Engineer: The target is a cupin type-2 domain-containing protein from Akanthomyces, possibly just one domain of it. The binder is a helical minibinder of 87 residues.

Target sequence: MSISIPKSFSAITDTWAPHLVASVNGQHIKIAKIDGSFVFHSHPESEEVFYVLSGRLTMKFEDRDDIVMDTGDMYVVPKGVRHCPVADNAQIMLVEAADTINTGDAPASERTRAVNNRFHGN

Starting binder: SPLTKEELAEEFMRVARELIAALERAMRRVARSRGSRRRRRRRLAELREAIRNLRRGLRRVARGGFYSYEDLQYYIQVMRRFIKKLQ

Modelled complex:
Amino acid sequence: MSISIPKSFSAITDTWAPHLVASVNGQHIKIAKIDGSFVFHSHPESEEVFYVLSGRLTMKFEDRDDIVMDTGDMYVVPKGVRHCPVADNAQIMLVEAADTINTGDAPASERTRAVNNRFHGN
Amino acid sequence: SPLTKEELAEEFMRVARELIAALERAMRRVARSRGSRRRRRRRLAELREAIRNLRRGLRRVARGGFYSYEDLQYYIQVMRRFIKKLQ
């Protein structure tokens, strides 16, 4: 059975709460609604794909210029690069290692969320 | 004069321990709550993972050199905000 990303988003009410939609070759494909500012963090051991499905995302960095991503844009955050996504009611897809913790090397905060697996049990 | 990096790392660890205690209190409140068993289980898992993360962070900062001076300042404020929200 295929997965409808639009229908999946209609069931999501929280922001910054990654929801698993598929697993492939040790990677997780996740979706999230995002609003406001995340937290600066990095993933020393893995890369992370951000793909904007709706709205606009500003990726803020500590060591380089910010990147503004419109709907349809994709960016791969390199290993160990500290970053902070900022958005006004955007919808994104993430592709990342199955063991990725959303806030990475940052201490736990209100942004630290367990992956929601409600869709994956189908 | 400003705090040394060592003093700031000690403050980070103190605030992280305070946050762990606040999360443990929040877990006890959730465990006693009524309502959906599934929603309760999910909330407890999130709080448990947050505690594991903070314990790892305590070990890393205690070893020295994990965070920069500026990152320590930033994360102390992030943790303080979270403690406040858990009240």
């Amino acid at each position: 059975m295929s997965i409808s990303i639009p229908k999946s988003f209609s069931a999501i009410t929280d922001t910054w709460a990654p929801h698993l939609v598929a697993s492939v070759n040790g990677q997780h494909i996740k979706i999230a609604k995002i609003d406001g500012s995340f937290v600066f963090h990095s993933h020393p051991e893995s890369e992370e794909v951000f793909y904007v499905l709706s709205g606009r995302l500003t990726m803020k960095f500590e060591d380089r210029d910010d990147i503004v991503m419109d709907t349809g844009d994709m960016y791969v955050v390199p290993k160990g690069v500290r970053h902070c996504p900022v958005a006004d009611n955007a919808q994104i897809m993430l592709v990342e290692a199955a063991d990725t913790i959303n806030t990475g090397d940052a201490p736990a905060s209100e942004r630290t969320r367990a992956v929601n697996n409600r869709f994956h049990g189908n | 004069s400003p705090l040394t990096k060592e003093e700031l790392a000690e403050e980070f660890m103190r605030v992280a321990r305070e946050l762990i205690a606040a999360l443990e209190r929040a877990m006890r409140r959730v465990a006693r709550s009524r309502g959906s068993r599934r929603r309760r289980r999910r909330r407890l898992a999130e709080l448990r993972e947050a505690i594991r993360n903070l314990r790892r962070g305590l070990r890393r900062v205690a070893r020295g050199g994990f965070y920069s001076y500026e990152d320590l300042q930033y994360y102390i404020q992030v943790m303080r905000r979270f403690i406040k929200k858990l009240q």

Where is the site?

Analyst: It lies in the target's loops, around Val39, Phe40, Glu62, Arg82 and the stretch from Ile101 to Arg118. All structures and binding effects here are computed, not measured.

Engineer: Does mutating the binder with Leu19Lys, Tyr74Lys and Phe82Val leave binding unchanged?

Analyst: No, predicted binding drops sharply, with no reliable pose. Leu19 in helix 1 only grazes target Ala108. In helix 3, Tyr74 rests on target Val39 and Phe40 and hydrogen-bonds to the latter's backbone, while Phe82 covers target Ala108 to Glu110. Losing both rings probably removes much of the packing.

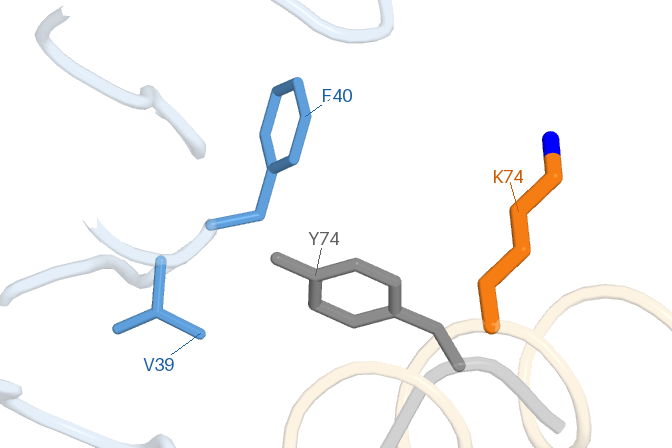
Tyr74Lys overlaid on the parent pose near target Val39 and Phe40, with the old side chain gray, the new one orange and target residues blue. Only one of the repeated predictions is pictured each time, with dashes for its possible hydrogen bonds; the text follows the consensus of the predictions, so the two can differ.

Engineer: After Glu46Asn and Asp71Gln, does binding go down?

Analyst: No, it is predicted to rise, and this variant becomes the parent sequence. In helix 2, Asn46 trades a salt bridge with target Arg113 for packing against it and a backbone hydrogen bond to target Ala114. In helix 3, Gln71 gives up a salt bridge with target Arg82 but removes a negative charge beside target Glu62. Either change could explain the gain.

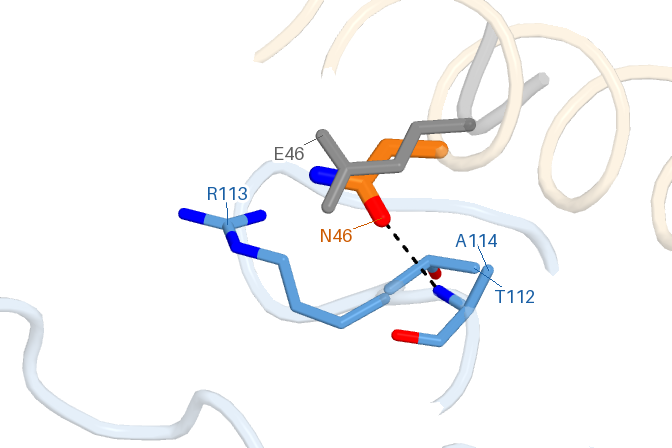
Glu46Asn beside target Thr112, Arg113 and Ala114.

Engineer: True or false: Asn53Tyr with Val78Ser favors binding.

Analyst: False, the pair is predicted to disfavor it strongly. Asn53 in helix 2 hydrogen-bonds to the backbone of target Ala106 and Ala108, whereas tyrosine lies against target Ile101 instead. In helix 3, the smaller, polar Ser78 hardly reaches target Val39 and Ser109, which valine packs against.

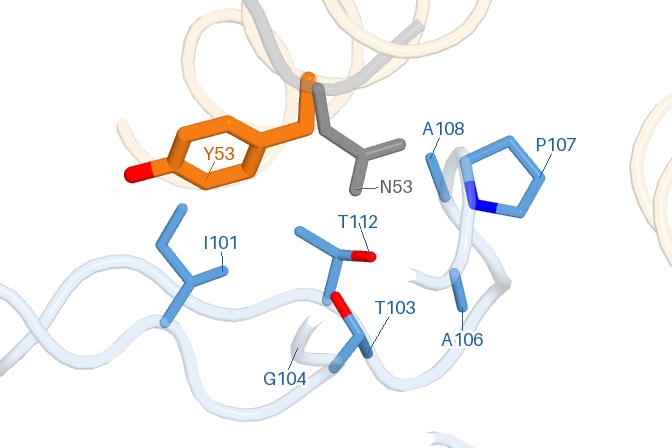
Asn53Tyr near target Ile101 and Ala106 to Ala108.

Engineer: Does the Tyr74Ser, Val78Ile variant bind more tightly or more loosely than the parent sequence?

Analyst: Far more loosely, by prediction, and no dependable pose emerges. Serine cannot fill the ring's place on target Val39 and Phe40, and isoleucine may crowd that patch. Both variants lacking Tyr74 fare badly, though neither isolates it.

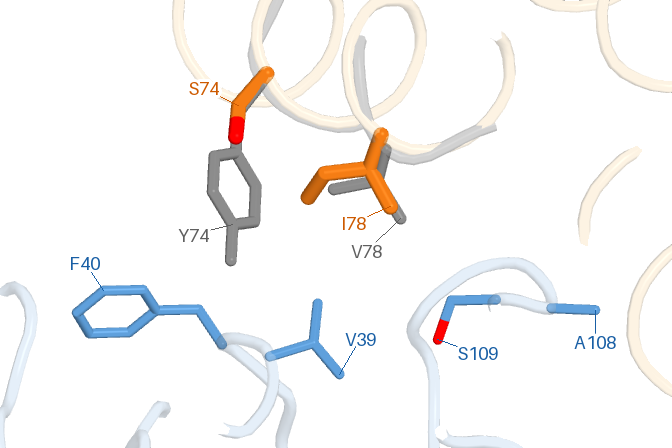
Tyr74Ser and Val78Ile overlaid on the parent pose near target Val39, Phe40 and Ser109.

Engineer: Do Arg42Tyr and Tyr75Ile leave binding unchanged?

Analyst: No, modelled binding falls steeply and the pose is uncertain. Arg42 in helix 2 only brushes target Asp14 and Asn116. Tyr75 in helix 3 hydrogen-bonds to the target's Phe40 backbone and Arg82, and packs against its Ala106 and Pro107. Isoleucine's side chain cannot form such bonds, making it the likelier cause.

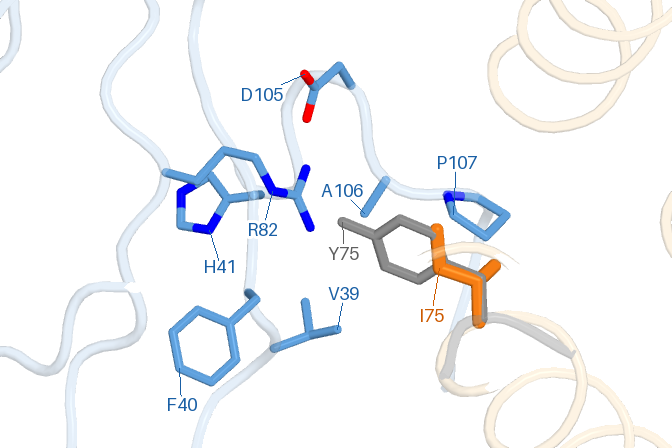
Tyr75Ile overlaid on the parent pose near target Phe40, Arg82 and Pro107.

Engineer: Does binding decrease with Glu49Asp and Met79Ala?

Analyst: Yes, a large decrease is predicted. Both side chains shorten: Asp49 in helix 2 nearly loses target Ala114, and Ala79 in helix 3 loses methionine's contact with target Pro107. The binder shifts, and its Asn53 and Phe82 also shed contacts.

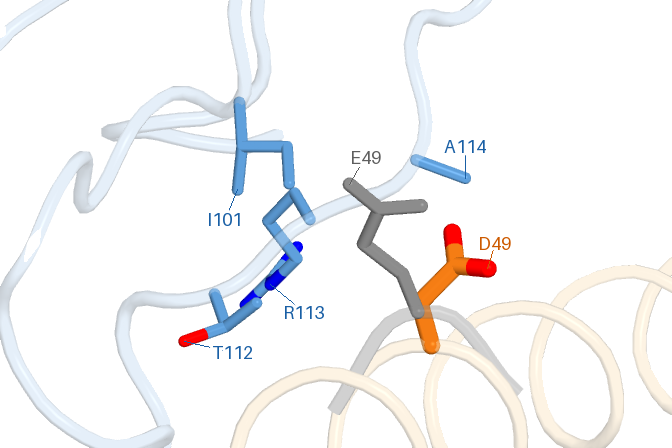
Glu49Asp near target Ile101 and Thr112 to Ala114.

Engineer: True or false: Arg42Gln favors binding.

Analyst: True in the prediction, so it joins the parent sequence. Where arginine makes only glancing contact, glutamine packs against target Asn116 and hydrogen-bonds to it and to the target's Ala114 backbone. The shorter, neutral amide seems better placed for these partners.

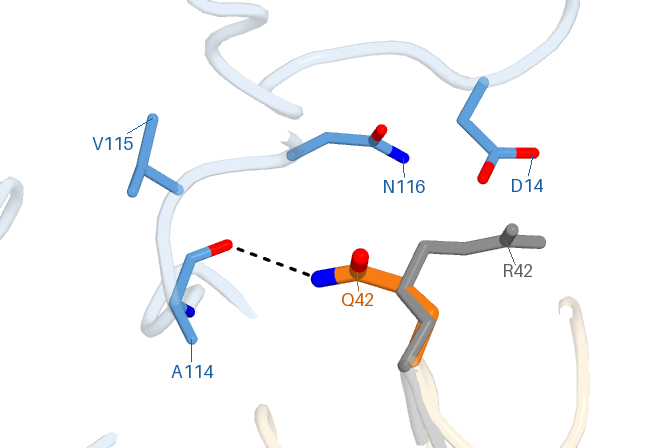
Arg42Gln near target Asp14, Ala114 and Asn116.

Engineer: Is binding tighter or looser with Ala50Asn and Tyr75Phe?

Analyst: Much looser in the model, with no trustworthy pose. Phenylalanine keeps the ring but lacks the hydroxyl for bonding to target Phe40 and Arg82. Asparagine may also be too large where Ala50, in helix 2, skims target Ala108 and Thr112.

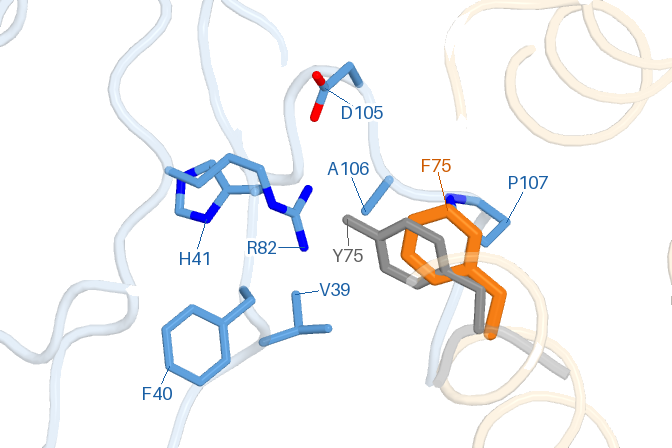
Tyr75Phe overlaid on the parent pose near target Phe40, Arg82 and Pro107.

Engineer: Does binding stay the same with Asn46Gln and Tyr75Thr?

Analyst: No, it is expected to fall greatly, and the binder finds no convincing placement. Threonine has a hydroxyl but probably lacks the reach to target Arg82. Glutamine's extra length may also spoil position 46's bond to target Ala114.

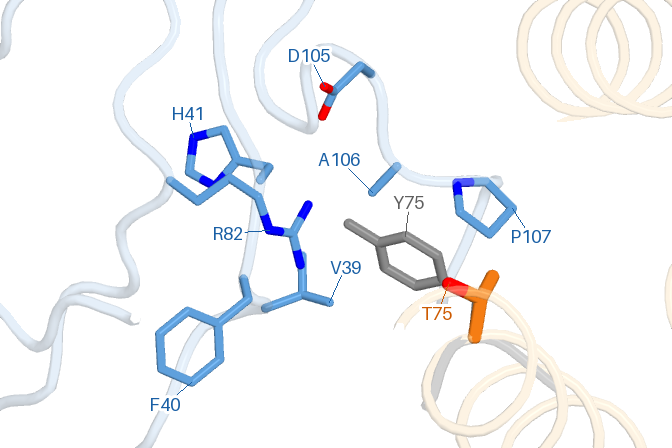
Tyr75Thr overlaid on the parent pose near target Phe40, Arg82 and Pro107.

Engineer: After Glu49Tyr and Tyr67Gln, does binding go down?

Analyst: Yes, predicted binding goes far down. Tyr49 adds target Ile101 and Arg113 to glutamate's contacts, but binder Asn53 loses its hold on target Ala106 to Ala108, perhaps displaced by the ring. In the binder's loop, Gln67 loses tyrosine's hydrogen bond to the target's Asp105 backbone.

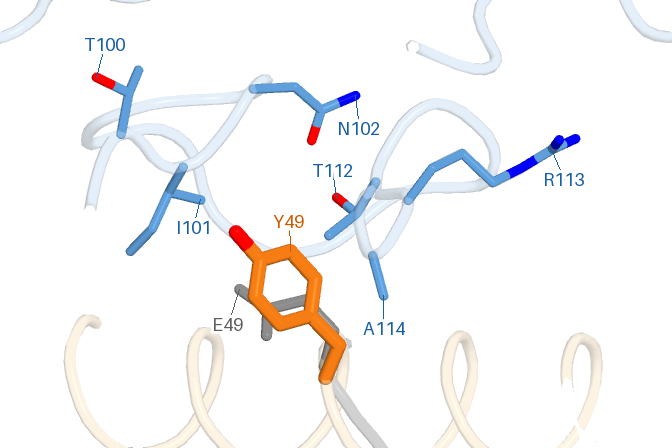
Glu49Tyr near target Ile101 and Thr112 to Ala114.

Engineer: True or false: Asn53Ala with Gly57Ala favors binding.

Analyst: True, according to the model, and both enter the parent sequence. Ala53 gives up the hydrogen bond to target Ala106 but still touches target Ala108. Ala57, also in helix 2, adds a methyl against target Pro107, and binder Gln71 gains a hydrogen bond to target Glu62. Small side chains may let the loop nestle closer, and alanine generally steadies a helix better than glycine.

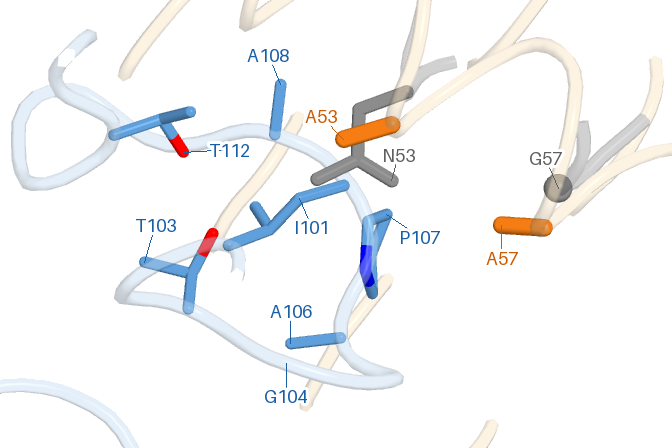
Asn53Ala and Gly57Ala beside target Ala106, Pro107 and Ala108.

Engineer: Does Tyr75His bind more tightly or more loosely?

Analyst: Neither, it is predicted to bind about as well, so Tyr75 stays. Histidine loses the bond to target Phe40 but keeps the one to target Arg82, and still packs against target Ala106 and Pro107. Alongside the isoleucine, phenylalanine and threonine variants, this suggests the position needs a ring that can hydrogen-bond.

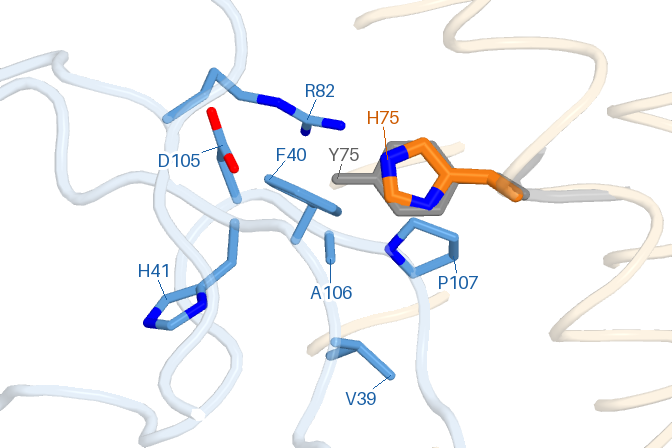
Tyr75His near target Phe40, Arg82 and Pro107.

Engineer: Do Asn46Glu, Ala53Glu and Lys85Ala leave binding unchanged?

Analyst: No, computed binding drops heavily, leaving no credible pose. Glu46 replaces the amide at target Ala114, although the starting binder accommodates glutamate there. Glu53 puts bulk and charge beside target Ala108, and Ala85 in helix 3 removes the salt bridge with target Glu110. Their effects cannot be separated.

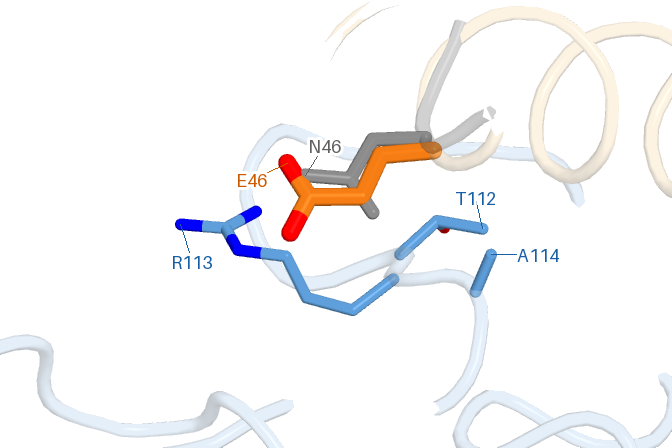
Asn46Glu overlaid on the parent pose near target Thr112 to Ala114.

Engineer: Does binding decrease with Leu23Met, Glu49Val and Leu54Thr?

Analyst: No, it is predicted to increase, and all three are carried forward. Met23 in helix 1 reaches target Ala108, which leucine does not, and binder Leu19 now packs there too. Val49 touches less than glutamate but offers a nonpolar surface to target Ile101 and Ala114. Thr54 in helix 2 exchanges packing on target Pro107 and Ala108 for a hydrogen bond to the latter's backbone.

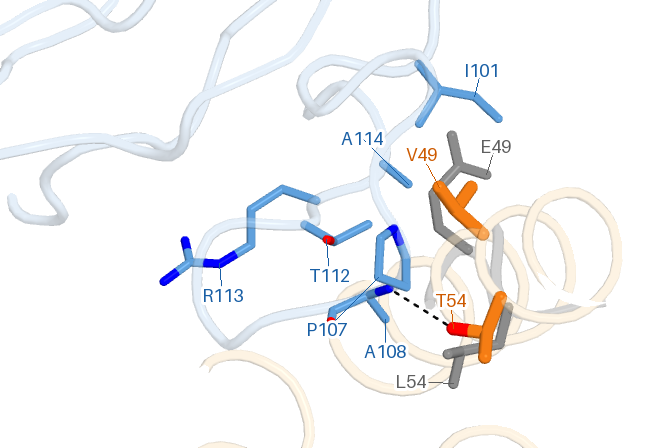
Glu49Val and Leu54Thr near target Ile101, Ala108 and Ala114.

Engineer: True or false: Val49Ile favors binding.

Analyst: False, predicted binding is essentially unaffected, and Val49 remains. Isoleucine meets the same target residues, Ile101 and Ala114, so its extra carbon apparently adds little.

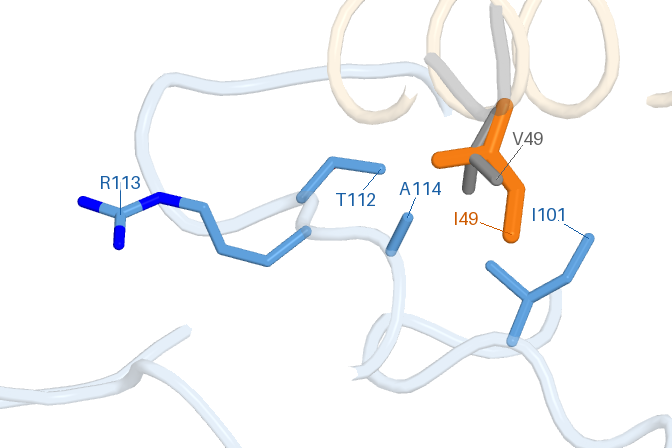
Val49Ile near target Ile101 and Ala114.

Engineer: Is binding tighter or looser with Ala50Leu and Phe82Tyr?

Analyst: Looser, by prediction, so neither is kept. Leu50 touches target Ala108 as well as Thr112, and binder Tyr82 keeps phenylalanine's contacts. However, binder Gln42 loses its bonds to target Ala114 and Asn116, possibly because the added bulk nudges helix 2 away.

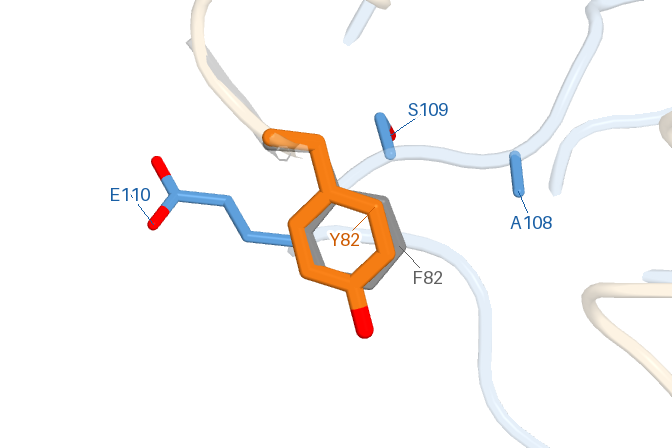
Phe82Tyr beside target Ala108, Ser109 and Glu110.

Engineer: Which design is best overall?

Analyst: The one carrying Leu23Met, Arg42Gln, Glu46Asn, Glu49Val, Asn53Ala, Leu54Thr, Gly57Ala and Asp71Gln. Its modelled interface is confident, and its predicted binding is far better than at the start.

Final binder: SPLTKEELAEEFMRVARELIAAMERAMRRVARSRGSRRRRRQRLANLRVAIRATRRALRRVARGGFYSYEQLQYYIQVMRRFIKKLQ

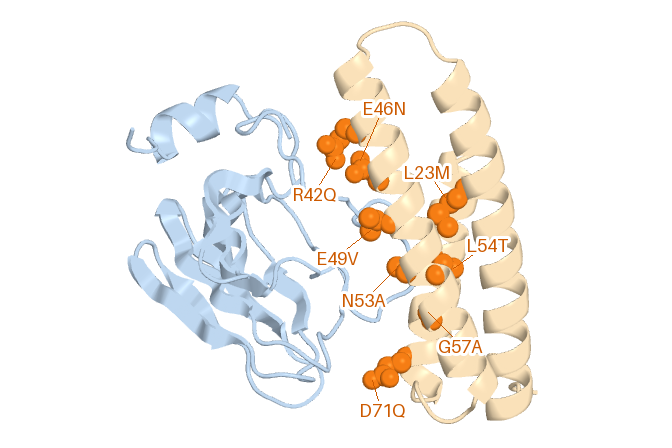
The whole final complex, with the target pale blue, the binder pale orange and side chains that differ from the start as orange spheres.

Engineer: What does this target want from a binder?

Analyst: The predictions favor an aromatic face on helix 3: Tyr74 on target Val39 and Phe40, tyrosine or histidine at 75 bonding to target Arg82, and Phe82 along target Ala108 to Glu110. They favor neutral amides at binder positions 42, 46 and 71, and valine or isoleucine at 49.

Around target Pro107 and Ala108, they favor alanine at binder positions 50, 53 and 57, threonine at 54, and methionine at 23 and 79. The binder's Tyr67, Val78 and Lys85 also look worth keeping. They argue against bulk at 50 or 53, losing the ring at 74, and a nonpolar or short side chain at 75, although these warnings come from combined mutations.